Biochemist: An arginine on one of the target's helices meets three binder side chains at once. The target is a YigZ family protein from Pseudomonadota: MQCVKSQYAIEDSIKKSRFIGVLIPCLSESAVVDSLRQLRISHPSASHIAFAYRIKTHNGFISRFNDAGEPSGTAGKPIFQHLEGKDLINALLAVIRYFGGIKLGAGGLTRAYGNTAKRVIEIAELYPYIEVAERKLTLDYKQMQLLEHLLKKLDGEIIGQDFAEQVHLTVQLPRDNLTALLEAFGGLH

Our starting minibinder is: QVRLSKRQRRVNSNFDRMLDMIANDEEPPGSVTIIRRPDGTTTIEISGQGWMQFSDSDFQDDDDYDQ

Modelled complex:
Amino acid sequence: MQCVKSQYAIEDSIKKSRFIGVLIPCLSESAVVDSLRQLRISHPSASHIAFAYRIKTHNGFISRFNDAGEPSGTAGKPIFQHLEGKDLINALLAVIRYFGGIKLGAGGLTRAYGNTAKRVIEIAELYPYIEVAERKLTLDYKQMQLLEHLLKKLDGEIIGQDFAEQVHLTVQLPRDNLTALLEAFGGLH
Amino acid sequence: QVRLSKRQRRVNSNFDRMLDMIANDEEPPGSVTIIRRPDGTTTIEISGQGWMQFSDSDFQDDDDYDQ
């Protein structure tokens, strides 16, 4: 799974139609809606704003694609296929079209939307998606230095702490590193 | 643009309505929605057709040559 950390855009022209590809990081469908509304406002004369997105949720994944008034399967689906091909999540890819007066046909539309999506992904810097986990730990004060060393090694952080007779911590680290943490400190709660 | 045609205003209104539908967990026209769950189930909604669900084991009925 890969993600983006910045917005990217490209523009292409095909038979006098303009196609603007925009790749936007989004962590939720609410962020998708907000981003699409801003694109619609910024492009009030656009003929179509077709899009696809893939969002990682706590319950799995939600994906959607929409042709935005283009013939069925000619816009949203080719965009979505490029998101899937890069295993790109937590991203919205929109392709804004200004019709130029020359019809492209269904095959031409599919290629135009697909190539625009491909090109904006190609200029983007892609990062591995890292799922994090949180755990509560209770330690003696003498164990703090070992924990801090281990968290640094496991790409973890202390995100909460309470100093009492023992130290009560909340830590956050990559989920793949959780087993190594728990083995060092036992079955913590 | 300040001066939008009646057709362009309808296009824009339809898009805004589609966004409102997504925000309210409704399936807008021209959409395909895919939900993948941790238990390996996948639900696909195509506008106007309702939800379909698939398991990772795919086809239920694939022995058509000798059954």

How does it sit?

Structural biologist: Its first helix lies across that arginine, Arg40, while its first strand pairs with the target's strand from Phe61 to Phe65. Structures and outcomes here are all computed, with no experiment behind them. Each step substitutes binder residues in the reference, the best design so far.

Biochemist: Start with I22W. Ile22, in the first helix, rests against the target's Val33 and Arg64.

Structural biologist: Predicted affinity falls sharply. Tryptophan also reaches the target's Leu36, Phe51 and Tyr53, but binder Gly30 loses its backbone hydrogen bond. The ring probably crowds the strand pairing.

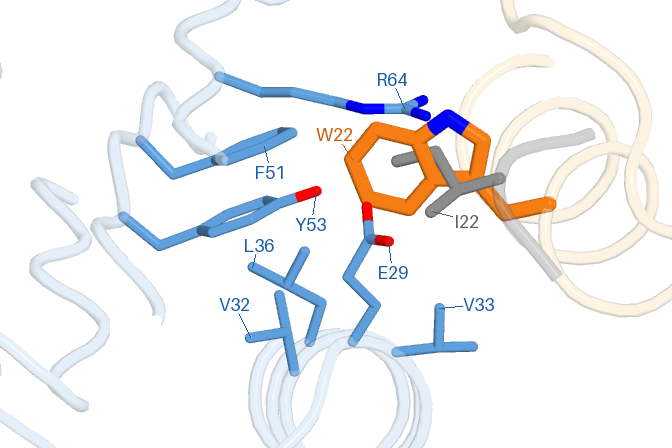
I22W near target Val33, Phe51 and Arg64, with the old side chain gray, the new one orange and target residues blue. Here and below, any dashes link polar atoms that lie close in one sampled model; only those that persist from model to model count as bonds in the text.

Biochemist: What about F59W? Phe59, in the second helix, has no stable target contact.

Structural biologist: Predicted affinity is essentially unchanged. The pose moves, but tryptophan finds no lasting partner either.

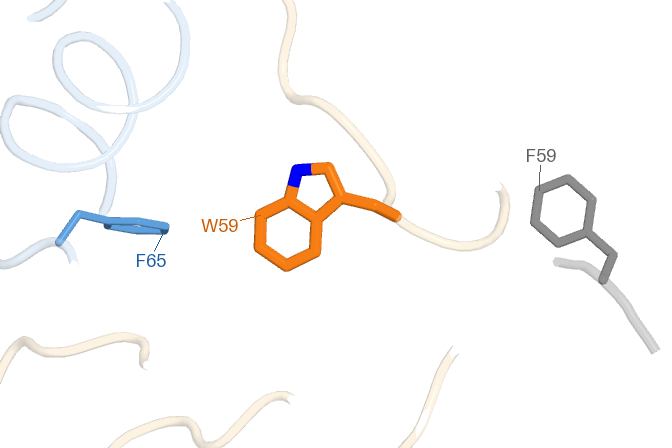
F59W with target Phe65, the old binder overlaid on the new pose.

Biochemist: And R36Q/F59W/D61A? Arg36 pairs with the target's Phe61 and lies near its Arg54, while Phe59 and loop residue Asp61 have no lasting contacts.

Structural biologist: This outperforms in silico and becomes the reference. Gln36 keeps the pairing, Trp59 grazes the target's His48, and binder Met52 gains target Ala68. Removing the repulsion between arginines may help, but only F59W has been tried alone, so credit stays shared.

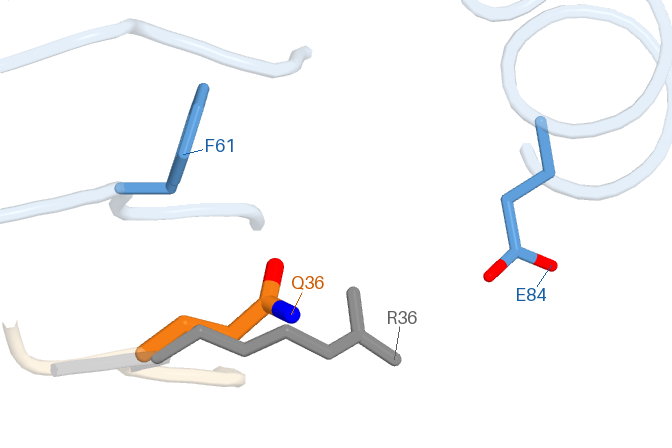
R36Q with target Phe61 and Glu84.

Biochemist: Next is V32W. Val32, on the strand, meets the target's Phe65 through backbone hydrogen bonds and packing.

Structural biologist: It is a poorer predicted binder. Those contacts survive, but the pose shifts and binder Thr33 and Met52 lose packing, perhaps to accommodate the bulk.

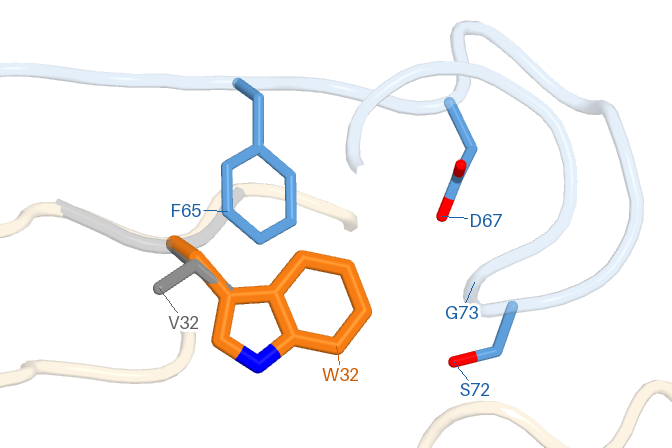
V32W with target Phe65, Asp67 and Ser72.

Biochemist: D16I? Asp16, in the first helix, forms a salt bridge with the target's Arg40.

Structural biologist: The variant is predicted to bind far more weakly, and no reliable complex emerges. Isoleucine cannot balance the arginine's charge, a likely cause.

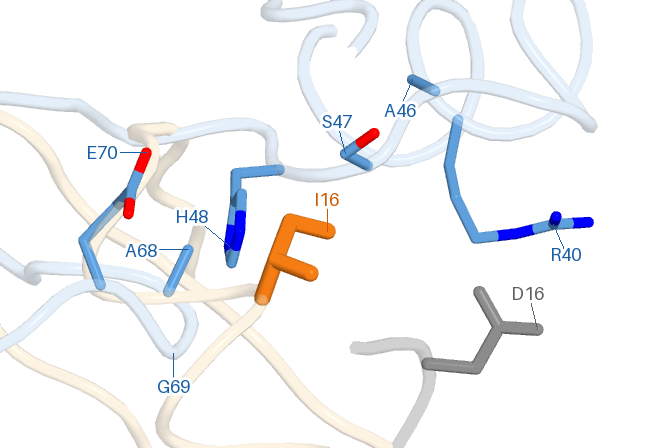
D16I with target Arg40, the variant overlaid on the earlier pose.

Biochemist: Then L19E/E27A/P28V. Leu19 lies against the target's Leu36 and Arg37. In the loop, Glu27 forms a salt bridge with target Arg64, and Pro28 brushes Arg64 and Asn66.

Structural biologist: It underperforms badly in silico, with no trustworthy placement. Putting charge against a leucine or losing the salt bridge could each be responsible.

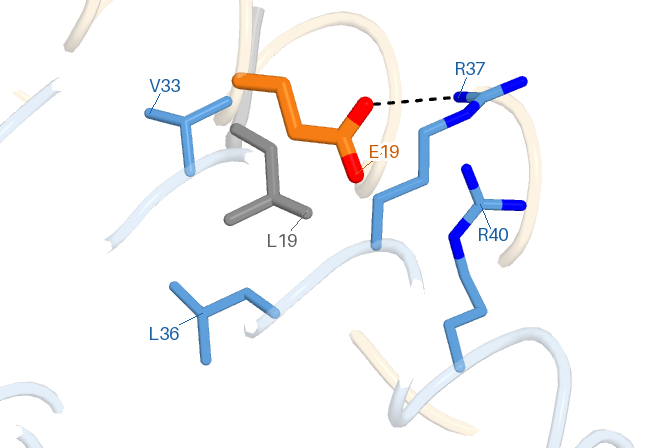
L19E with target Val33, Leu36, Arg37 and Arg40.

Biochemist: How does Q8D fare? Gln8, early in the first helix, hydrogen-bonds to the backbone of target Pro44 and Ala46.

Structural biologist: Predicted affinity falls. The pose shifts, and Asp8 touches only the target's Ser45. Being shorter and unable to donate hydrogen bonds, aspartate probably cannot replace the amide.

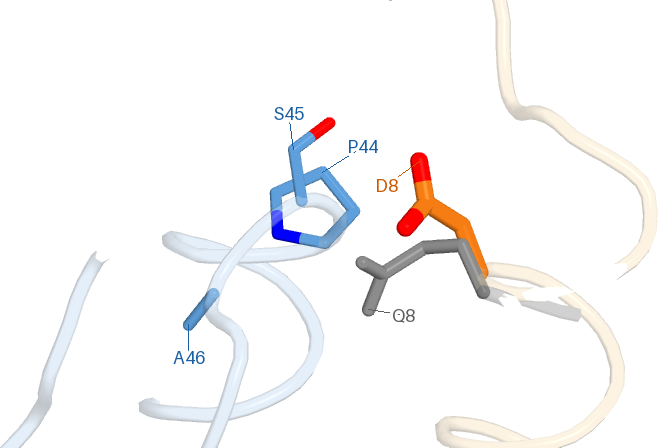
Q8D with target Pro44, Ser45 and Ala46.

Biochemist: And V11N/L19W/D64Q? Val11 skims the target's Ala46 and Ser47, Leu19 meets its Leu36 and Arg37, and Asp64 has no regular partner.

Structural biologist: That is predicted to bind much worse, and the binder's placement becomes uncertain. Both sets that replace Leu19 fare this way, suggesting its size and hydrophobicity matter, though neither isolates it.

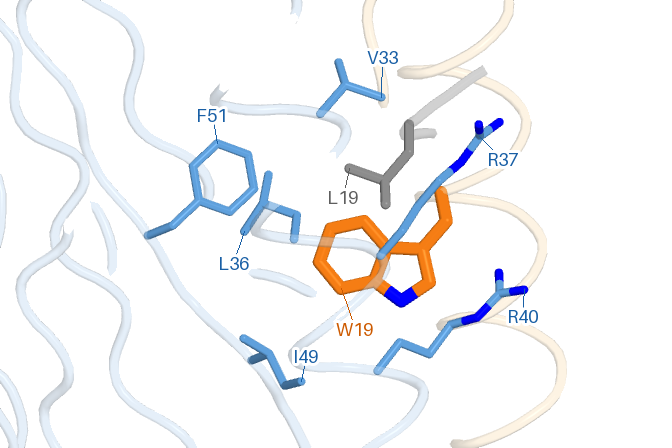
L19W with target Leu36, Arg37, Ile49 and Phe51.

Biochemist: What of I35V, where the strand leans on the target's Ile62?

Structural biologist: Predicted binding holds level, so the reference stays. Valine keeps the contact, and the extra carbon seems dispensable.

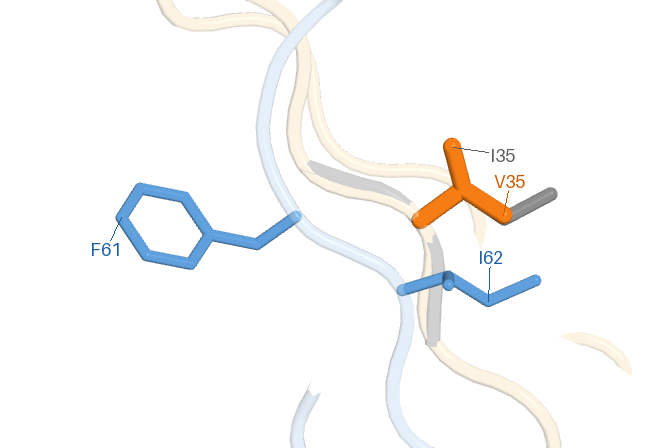
I35V with target Phe61 and Ile62.

Biochemist: Now I22L/Q36R/W59F. Ile22 meets the target's Val33 and Arg64, Gln36 pairs with its Phe61, and Trp59 grazes its His48.

Structural biologist: The design is predicted to bind more weakly. Leu22 and Arg36 keep those partners, but Phe59 has none, and binder Ala23 and Met52 lose their packing. Two substitutions undo earlier ones, so leucine cannot be singled out.

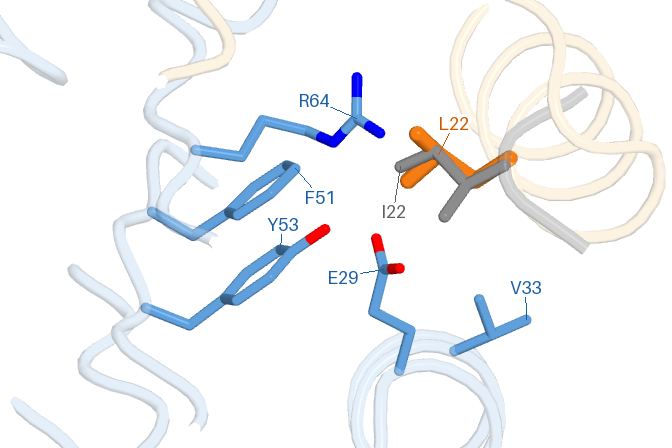
I22L with target Val33, Phe51 and Arg64.

Biochemist: A23V/I35Y/W59H? Ala23 touches the target's Val33, Ile35 its Ile62, and Trp59, lightly, its His48.

Structural biologist: It performs about the same in silico and is not kept. Val23 and Tyr35 retain their partners, while His59 settles against the target's Ser47 and Phe99. These positions look tolerant, although effects could cancel.

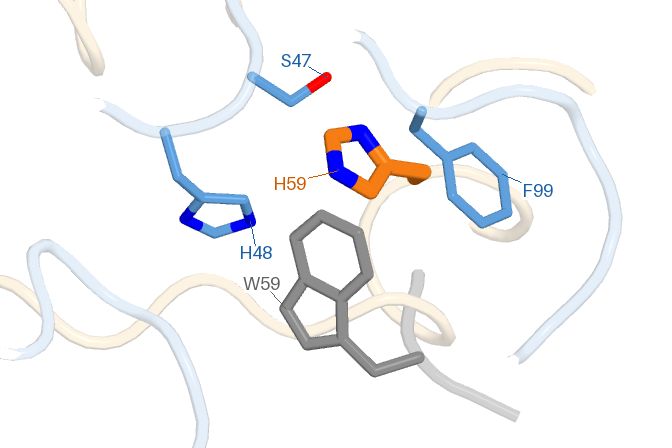
W59H with target Ser47, His48 and Phe99, the old binder overlaid on the new pose.

Biochemist: Take F15W/A23M/I35F. Phe15 sits among the target's Leu36, Arg40 and Ile49, with Ala23 and Ile35 as before.

Structural biologist: This is a poorer predicted binder. Trp15 adds target Phe51 and a hydrogen bond to Leu36's backbone, Met23 adds target Ser30, and Phe35 keeps Ile62. However, the salt bridge from binder Asp16 to Arg40 disappears. The larger ring may disturb it, though three residues change together.

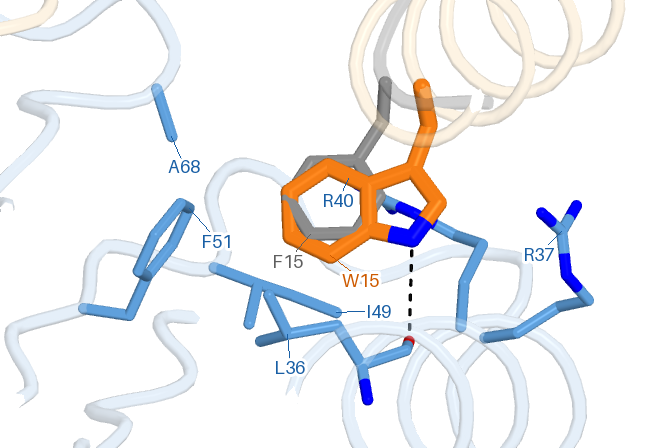
F15W with target Leu36, Arg40, Ile49 and Phe51.

Biochemist: And V32T, at the valine paired with the target's Phe65?

Structural biologist: Predicted affinity rises, and this becomes the reference. Threonine keeps the same contacts. Elsewhere, binder Ile22 gains target Phe51, and binder Phe54 and Asp56 gain hydrogen bonds to target His48 and Leu104. Threonine's valine-like shape should suit a strand, but local contacts don't explain the gain.

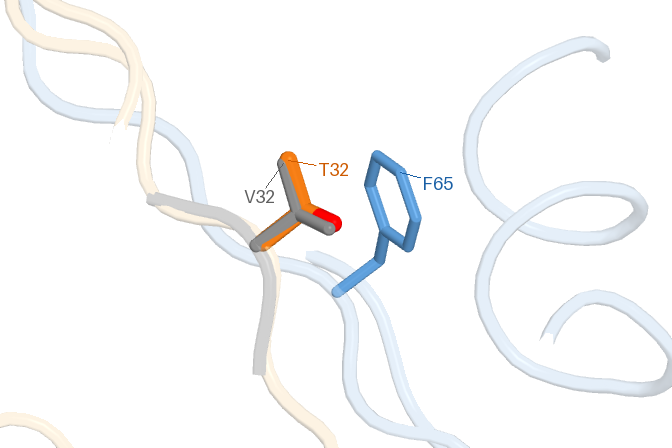
V32T with target Phe65.

Biochemist: N12D? Asn12, in the first helix, lies against the target's Arg40 and hydrogen-bonds to its Pro44 backbone.

Structural biologist: Predicted affinity drops steeply. Asp12 makes only glancing contact with either, the pose moves, and binder Gln8 and Phe54 lose hydrogen bonds. The amide's donor apparently matters more than another negative charge near the arginine.

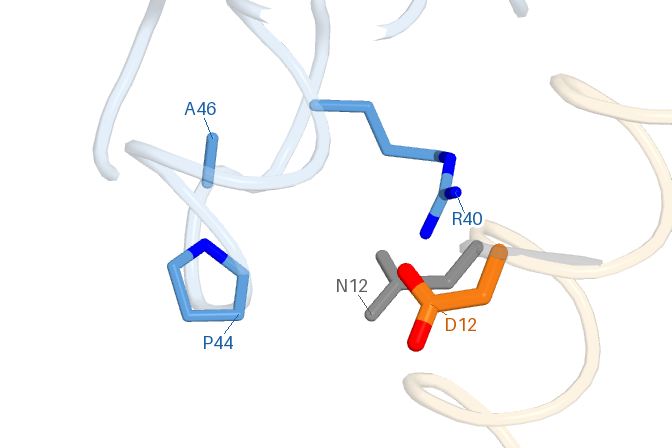
N12D with target Arg40, Pro44 and Ala46.

Biochemist: What about F15M/D56P/Q60M? Phe15 sits as before. In the second helix, Asp56 forms a salt bridge with target Arg97, Asp56 and Gln60 both contact target Phe99 and Lys103, and they hydrogen-bond to the backbone of Leu104 and Gly101, respectively.

Structural biologist: It underperforms in silico. Met15 keeps phenylalanine's partners, but Pro56 loses its contacts, Met60 only brushes Lys103, and the pose shifts. Losing that helix's polar contacts is a plausible reason, though not an isolated one.

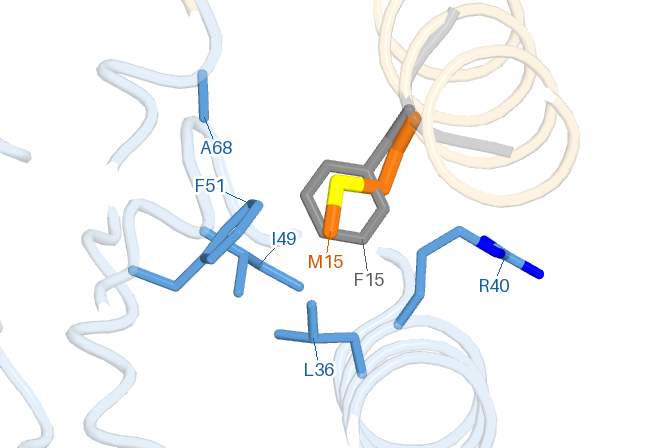
F15M with target Leu36, Arg40 and Ile49.

Biochemist: Which design comes out best overall?

Structural biologist: The one carrying V32T/R36Q/F59W/D61A, which has a confidently modelled interface and is predicted to bind far more tightly than the start: QVRLSKRQRRVNSNFDRMLDMIANDEEPPGSTTIIQRPDGTTTIEISGQGWMQFSDSDWQADDDYDQ

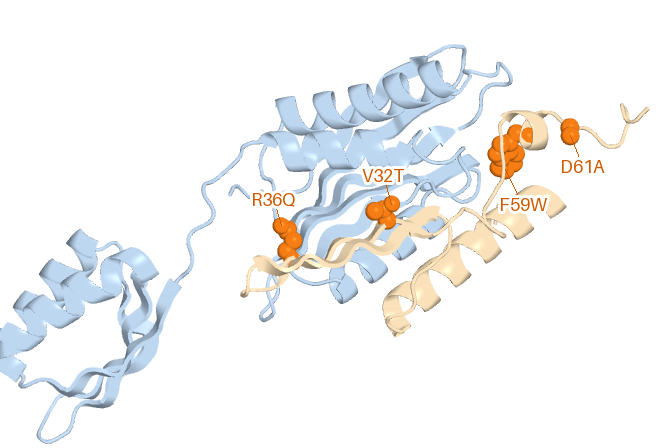
The final complex, target pale blue and binder pale orange, with side chains that differ from the start as orange spheres.

Biochemist: So what does this target want?

Structural biologist: On the binder's first helix, the predictions favor amides at 8 and 12 for the target backbone around Pro44, and aspartate at 16 for Arg40. Phe15, Leu19 and Ile22 supply the hydrophobic face, though the evidence for the first two comes from combined substitutions.

They also favor a paired strand with small, branched threonine at 32, and, less certainly, neutral glutamine at 36 and the polar contacts of Glu27, Asp56 and Gln60. Binder positions 35 and 59 appear more forgiving. Avoid aspartate at 8 or 12, losing the charge at 16, and tryptophan at 22 or 32, since a bigger side chain can cost contacts elsewhere.